User: My target is a bacterial cupin: MGTARLGRSEMIVRKDHAPADPGAEGRAEHYGAHQRLRYSDAGGLTQFGAHVETLQPGSRSSNRHWHEEEDEFLFVISGEATVIEEDGAHPLGPGDAACWPAGAANAHQVVNRSGAPCTYLIFGTRMAHEVIHYPDVEKVGYIEGEAWRCTAQTTEP

My starting design is a 65-residue minibinder: SLVEIFFEKYAKDPKKATEFYKELKKEYEDNYDSFSDEEREYWEQALDLIYFSILAFAMYGLFKR

Folding the sequences together gives this model.
Amino acid sequence: MGTARLGRSEMIVRKDHAPADPGAEGRAEHYGAHQRLRYSDAGGLTQFGAHVETLQPGSRSSNRHWHEEEDEFLFVISGEATVIEEDGAHPLGPGDAACWPAGAANAHQVVNRSGAPCTYLIFGTRMAHEVIHYPDVEKVGYIEGEAWRCTAQTTEP
Amino acid sequence: SLVEIFFEKYAKDPKKATEFYKELKKEYEDNYDSFSDEEREYWEQALDLIYFSILAFAMYGLFKR
């Protein structure tokens, strides 16, 4: 009976029942083997995302990016997760964290430079309006409610 | 434009978005020799932006179930 009153979600989310992202075919080709278990979605949270991500050796989480509106928080559960920021690489082990406040133009990504899988918890606040900068690929993403669009990064007016 | 069609019709469904990209890429490849330099630049920019958008949507979980 438990949490059935919520319909499609339960407040206790067991590891076996957290939905994985459906991988786009290009994501693994571009980023390498990457699994994200979407606990917040299974639990019906709307104000932030909370995911557990596992990167296989040589994989990366994303292109380097920073958010104008969202806070992000990362906490390493196991293995070695190397955070790449504007100032370079920072290896993190279990218990270490990274905090990326909204508006801080410190583009970041996670890479696995070790020989074993790494697993981390990642939180991000959900904003109705968002701008995400991807400086290495010169793109800017815009979120407006449910709509997403992307454009080339402007260099000068 | 191809990018406008993508965001209006396909971007919210990851399976349809991926299928649209693959079909568009195949059309570009099959007809490459018949395109002008300006058409090639247009298609390549459109394909690049669509591909990136699929990757970004998958990373942030913006695709709905």

How does it sit on the target?

Model: Mainly through its third helix. Binder Asp48, Leu49 and Phe52 gather around target Lys139, while binder Tyr51 and Leu55 lie against target His30. Binder Ala56, Phe57 and Leu62 meet target Trp148, as does Phe7 from the binder's first helix, and binder Tyr60 hydrogen-bonds to target His65 and His67. Every structure and effect on binding discussed here is computed, not measured.

User: What does the first trial, Leu49Ile, do?

Model: Binder Leu49, in the third helix, rests on target Lys139, Cys150 and Thr151. The change comes out behind in the prediction, so the starting design remains the incumbent. No reliable pose emerges, but isoleucine's branching near the backbone may fit this spot poorly.

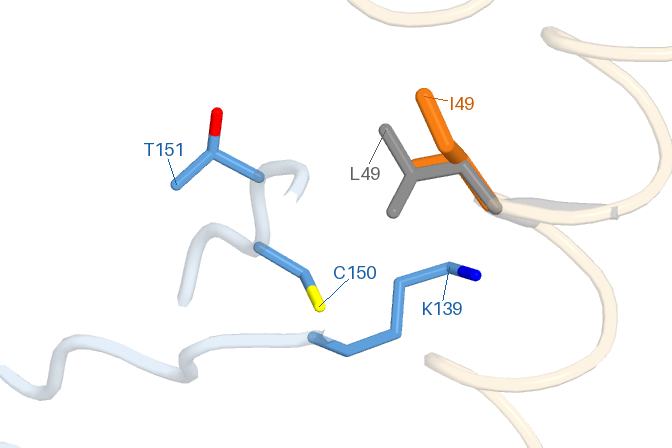
Leu49Ile overlaid on the earlier pose, with the old side chain gray, the new one orange, and target Lys139, Cys150 and Thr151 blue. The close-ups each come from a single predicted structure, whose polar contacts are dashed; only those that persist from model to model count as bonds in the text.

User: And Lys22Arg?

Model: Binder Lys22, in the second helix, has no consistent target contact. Arginine falls behind in the prediction and is dropped. It preserves the charge, but the variant cannot be placed with confidence, so contacts offer no explanation.

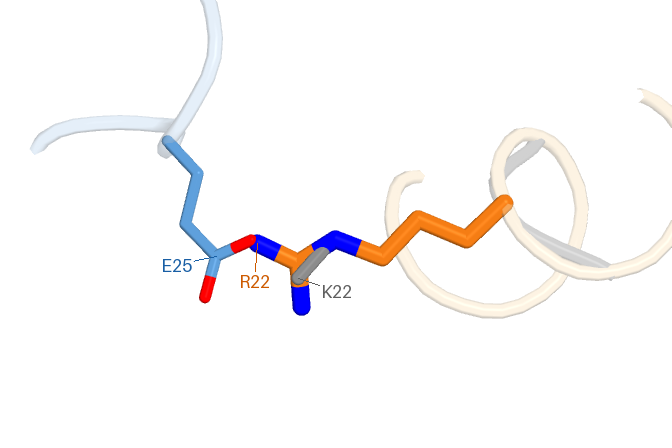
Lys22Arg overlaid on the earlier pose, near target Glu25.

User: What about Phe7Met?

Model: Binder Phe7 lies against target Trp148 and Arg149. The prediction puts methionine behind, and phenylalanine stays. The pose is again uncertain; a flexible chain may be a poor substitute for a flat ring beside tryptophan.

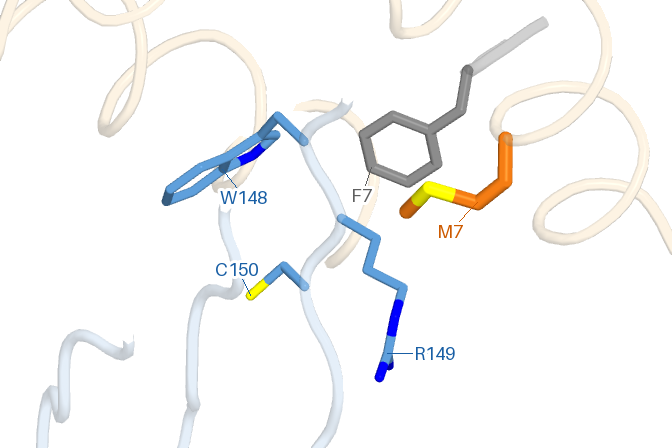
Phe7Met with target Trp148, Arg149 and Cys150.

User: How does Leu55His fare?

Model: Binder Leu55, in the third helix, touches target Arg27, His30 and Tyr31. This variant comes out ahead in the prediction and becomes the incumbent. The histidine hydrogen-bonds to the backbone of target Glu25 and rests on Gly26 and His30, while its own backbone bonds to target Tyr31. A polar ring plausibly suits this exposed stretch of backbone better than a purely hydrophobic side chain.

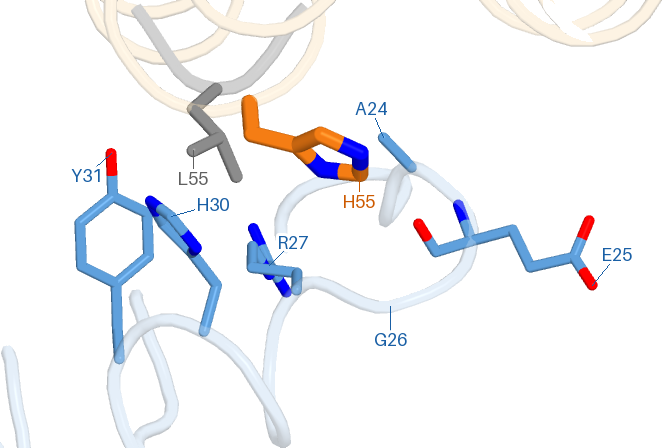
Leu55His among target Glu25, Gly26, Arg27, His30 and Tyr31.

User: What happens with Met59Gln?

Model: In the incumbent, binder Met59 sits one helical turn further along, against target Arg27 and Tyr31. Glutamine comes out far ahead in the prediction and is carried forward. It contacts target Tyr31 and Arg36, hydrogen-bonds to His34 and the backbone of Ser61, and bonds to Arg36 through its own backbone. Binder Ala58 also settles against target Gly23 and Ala24. Methionine may have fitted this largely polar pocket poorly, though the trial doesn't establish which new contacts matter.

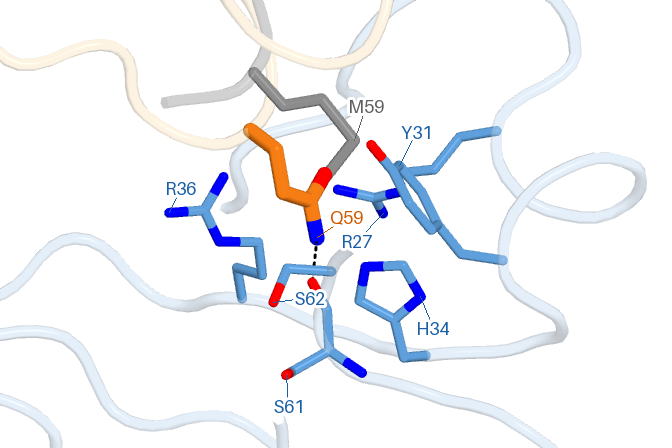
Met59Gln with target Arg27, Tyr31, His34, Arg36 and Ser61.

User: And Phe6Val/Phe7Val/Gln59Val/Tyr60Thr together?

Model: Binder Phe6 has no regular partner, while Phe7 covers target Trp148, Arg149 and Cys150. Binder Gln59 makes the bonds just described, and Tyr60 touches target His67 and Ile132. The set lands far behind in the prediction and is discarded. Binder Val6 still has no partner, Val7 keeps only target Trp148, Val59 touches target Tyr31 and Ser62, and Thr60 scarcely reaches the target. Shrinking the aromatic side chains probably costs packing, but no single change can be blamed.

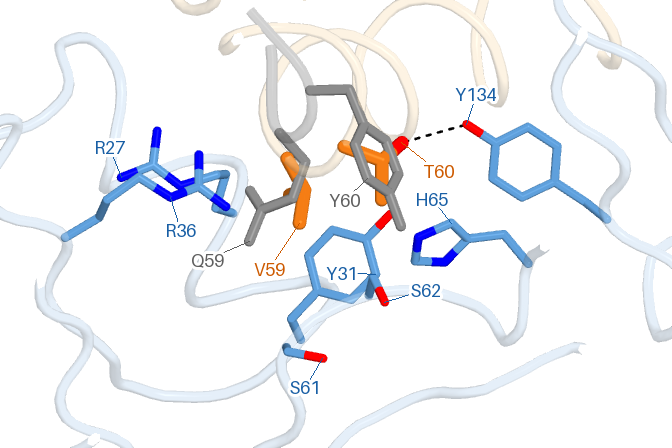
Gln59Val/Tyr60Thr with target Tyr31, Arg36, Ser62, His65 and Tyr134.

User: What does Phe63Leu do?

Model: Binder Phe63, in the tail after the third helix, makes no lasting target contact. Leucine ends up behind in the prediction, leaving the incumbent in place. It only grazes target Arg38, while binder Gln59 loses its bond to target His34 and binder Ala58 leaves target Ala24. The cost may therefore be indirect.

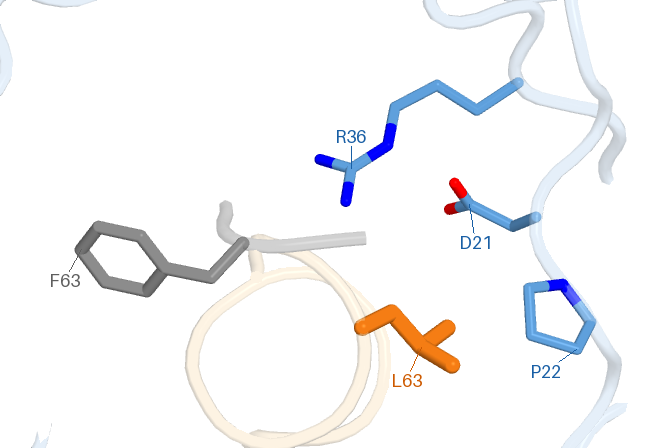
Phe63Leu near target Asp21, Pro22 and Arg36, with the old binder overlaid on the new pose.

User: How about Glu27Lys/Tyr51Glu/Phe57Tyr/Phe63Leu?

Model: Binder Glu27, in the second helix, and Phe63 lack steady partners; binder Tyr51 touches target His30, and binder Phe57 touches target Trp148. The combination moves ahead in the prediction, so all four changes enter the incumbent. Binder Lys27 and Leu63 remain without steady partners, Glu51 just brushes target His30, and Tyr57 stays on target Trp148. Hydrogen bonds appear from binder Lys12 to the backbone of target Glu146, and from binder Ser53 to target Trp148. Those may account for the gain, which cannot be assigned to any one change.

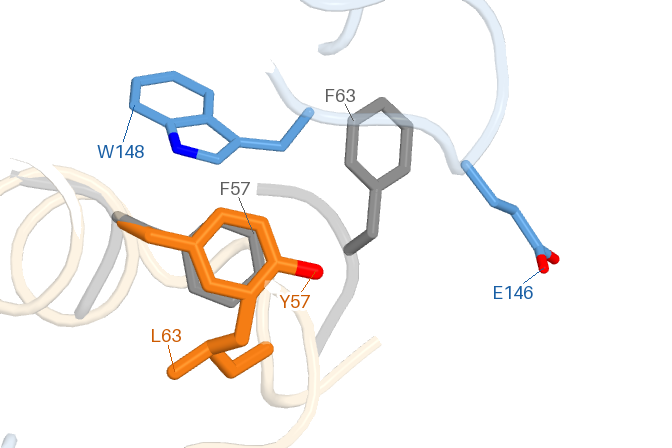
Phe57Tyr/Phe63Leu with target Glu146 and Trp148, the old binder overlaid on the new pose.

User: What comes of Phe7Trp/Tyr57Arg/Tyr60Phe/Lys64Leu?

Model: Binder Phe7 and Tyr57 both meet target Trp148. Binder Tyr60 now hydrogen-bonds to target His65 and leans on Tyr134, while the tail's Lys64 skims target Arg38 and Asp41. In the prediction this set comes out behind, and it is not kept. Binder Trp7 and Arg57 retain the old partners, Phe60 moves to target Ile132 and Trp148, and Leu64 grazes target Arg126. Losing the hydroxyl that can bond to target His65 may contribute.

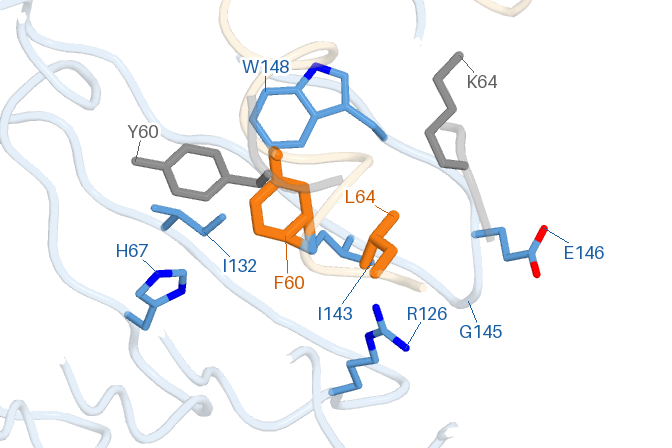
Tyr60Phe/Lys64Leu with target His67, Arg126, Ile132 and Trp148.

User: And Ser53Asn/His55Ile/Ala56Ile/Leu62Gly?

Model: Binder Ser53 and Ala56 contact target Trp148, binder His55 lies on target Ala24, Gly26, His30 and Tyr31, and binder Leu62 now has no stable contact. The variant falls far behind in the prediction, so the incumbent stands. The pose shifts: binder Asn53 adds target Cys150, Ile56 adds target Tyr134, Ile55 keeps only target His30 and Tyr31, and Gly62 stays unengaged. Extra bulk on the helix's contact face may displace it, though the changes aren't separated.

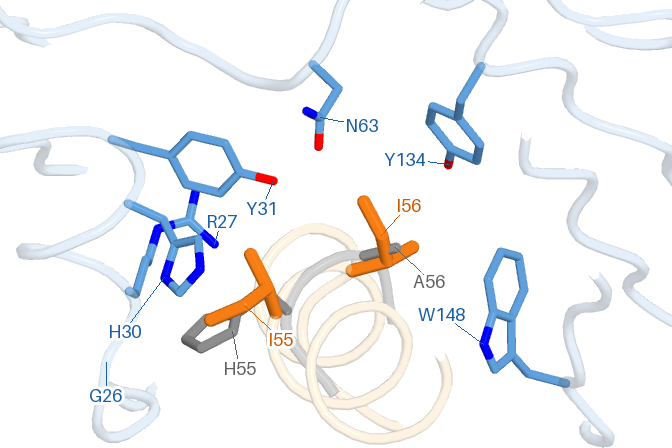
His55Ile/Ala56Ile with target Gly26, His30, Tyr31, Tyr134 and Trp148.

User: What about Leu49Asp?

Model: Binder Leu49 still sits on target Lys139, Cys150 and Thr151. The prediction places aspartate far behind, and leucine is retained. Aspartate forms a salt bridge with target Lys139 but gives up the packing. Together with the isoleucine trial, this suggests that both leucine's shape and its hydrophobicity matter.

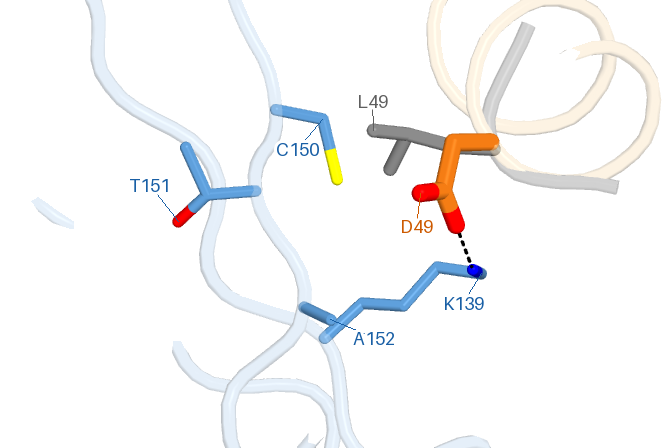
Leu49Asp beside target Lys139, Cys150, Thr151 and Ala152.

User: What does Gln59Val do alone?

Model: Binder Gln59 touches target Tyr31 and bonds to His34, Arg36 and Ser61. Valine comes out about level in the prediction, and glutamine stays. In a shifted pose, valine keeps target Tyr31 and the backbone bond to Arg36, while binder Leu63 gains target Asp21 and Arg36, perhaps compensating. Glutamine's side-chain bonds thus look dispensable, and the earlier set containing Gln59Val probably suffered from its other changes.

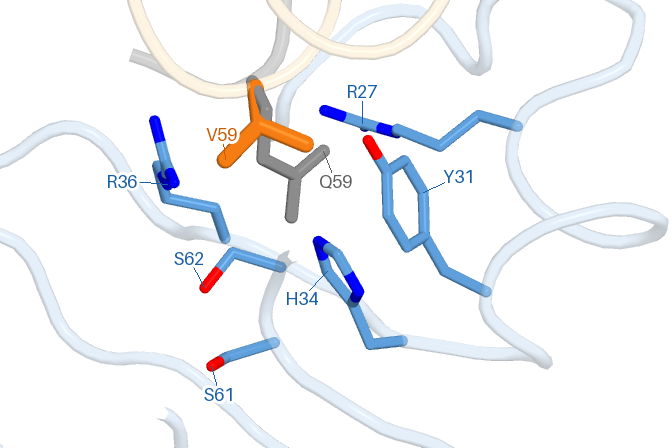
Gln59Val with target Tyr31, His34, Arg36 and Ser61.

User: How does Tyr57Phe/Tyr60Glu/Leu62Val/Lys64Arg fare?

Model: Binder Tyr57 rests on target Trp148, and binder Tyr60 on target His65 and Tyr134; the two tail residues make little or no contact. The set trails the incumbent in the prediction and is dropped. Binder Phe57 keeps its partner, while Glu60 touches target Ser62, His65 and Tyr134 without the hydrogen bond. Binder Val62 reaches target Arg36 and His51, and binder Arg64 forms a salt bridge with target Glu70. These tail contacts apparently fail to offset losses elsewhere, possibly including the tyrosine at position 60.

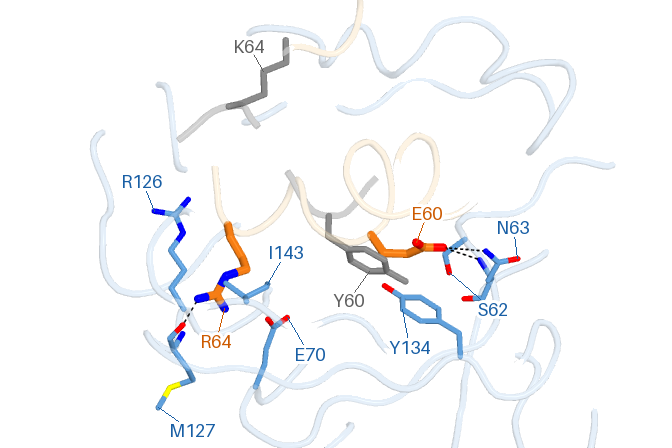
Tyr60Glu/Lys64Arg with target Ser62, Glu70, Arg126, Tyr134 and Ile143.

User: And Phe52Tyr?

Model: Binder Phe52, in the third helix, nestles among target Tyr134, Val137, Lys139 and Cys150. Tyrosine comes out far behind in the prediction and is not adopted. It loses target Cys150 while keeping the others, and binder Ala58 leaves target Gly23. The pocket seems too snug and nonpolar for an added hydroxyl.

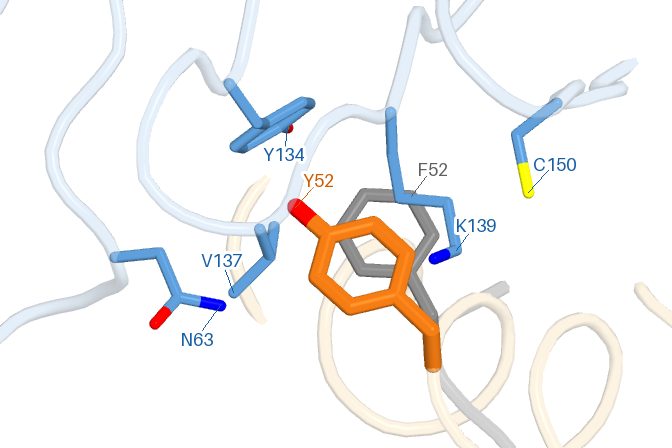
Phe52Tyr among target Asn63, Tyr134, Val137, Lys139 and Cys150.

User: What happens with Gln59Glu?

Model: Binder Gln59 engages target Tyr31, His34, Arg36 and Ser61. The prediction has glutamate roughly even, so the incumbent is unchanged. It trades those contacts for a salt bridge with target Arg27 and packing against Ser62. This pocket appears to accept several different arrangements.

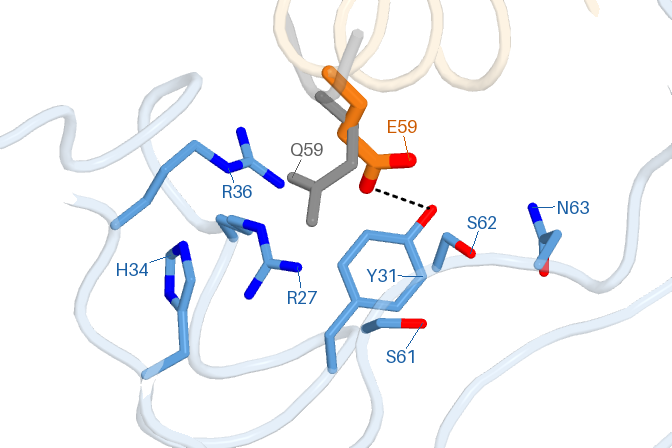
Gln59Glu with target Arg27, Tyr31, His34, Arg36 and Ser62.

User: What about Thr18Tyr/Phe52Trp/Ile54Ala/Arg65Asp?

Model: Binder Thr18, in the second helix, touches target Glu25. Binder Phe52 fills its pocket, Ile54 grazes target Ala24, and the terminal Arg65 has no fixed partner. This combination winds up far behind in the prediction and is set aside. Binder Tyr18 adds target Gly26, and binder Trp52 adds target Trp148 and a hydrogen bond to Asn63; binder Ala54 and Asp65 touch little or nothing. The pose shifts, and binder Ala56 loses target Trp148. An oversized ring at position 52 would fit the tyrosine result, but it isn't isolated here.

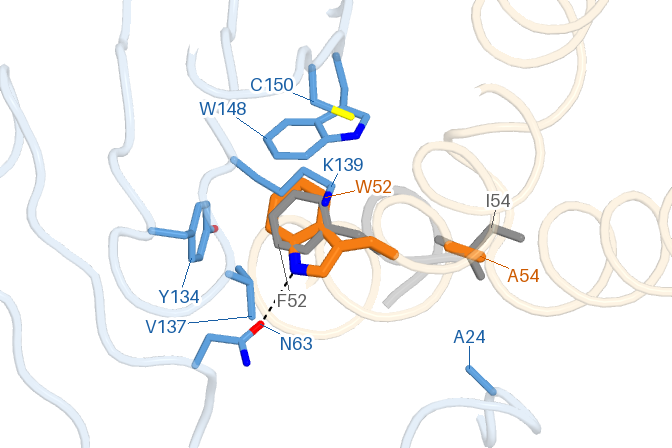
Phe52Trp/Ile54Ala with target Ala24, Asn63, Tyr134, Trp148 and Cys150.

User: And Phe7Met/Ser53Val/Tyr60His/Leu62Val?

Model: Binder Phe7 covers target Trp148 through Cys150, Ser53 bonds to target Trp148, Tyr60 bonds to target His65, and Leu62 is unengaged. The prediction leaves this variant far behind, and the incumbent holds. There is no dependable pose to read contacts from. Phe7Met fell behind alone, so it may be part of the cause.

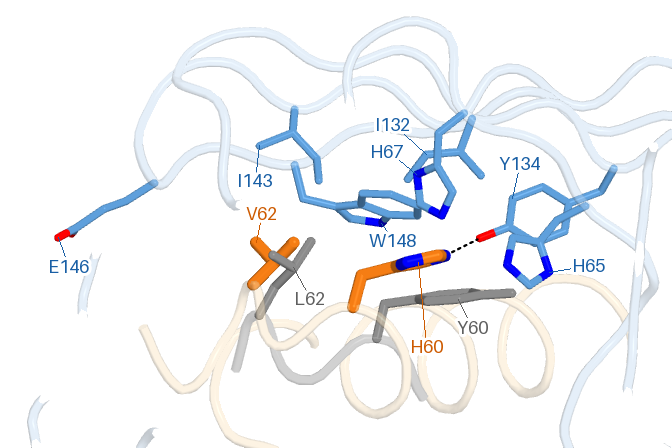
Tyr60His/Leu62Val with target His65, His67, Tyr134 and Trp148.

User: Which design is best overall?

Model: The one carrying Glu27Lys/Tyr51Glu/Leu55His/Phe57Tyr/Met59Gln/Phe63Leu, which comes out far ahead of the start in the prediction and has a confidently modelled interface.

Its sequence is: SLVEIFFEKYAKDPKKATEFYKELKKKYEDNYDSFSDEEREYWEQALDLIEFSIHAYAQYGLLKR

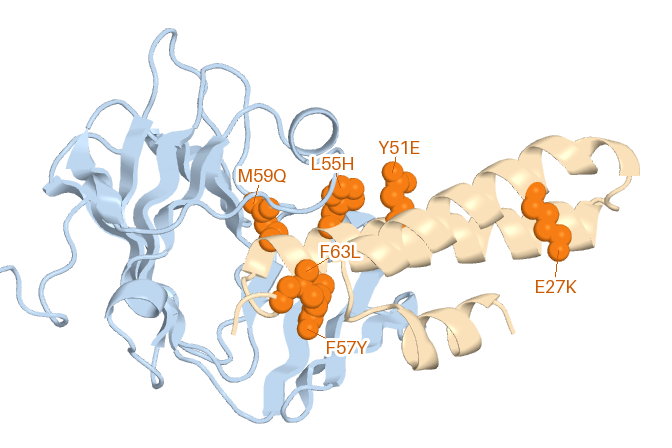
The whole complex, with the target pale blue, the binder pale orange, and side chains that differ from the start as orange spheres.

User: What does this target want from a binder?

Model: The predictions favor a helix with closely fitted hydrophobic anchors: binder Leu49 on target Lys139, Cys150 and Thr151, and binder Phe52 in the pocket by target Tyr134 and Val137. Binder Phe7 adds an aromatic ring against target Trp148. The salt bridge from binder Asp48 to target Lys139 persists but is untested.

Further along the binder, they favor histidine over leucine at 55 and glutamine over methionine at 59, where valine and glutamate do about as well as glutamine. Small residues at 53 and 56, an aromatic at 57 and tyrosine at 60 also look useful, although that evidence comes only from combined changes.

They disfavor isoleucine or aspartate at 49, a larger or more polar ring at 52, and methionine at 7. Even mild changes at positions without steady contacts can carry a predicted cost, and a new salt bridge need not make up for lost packing.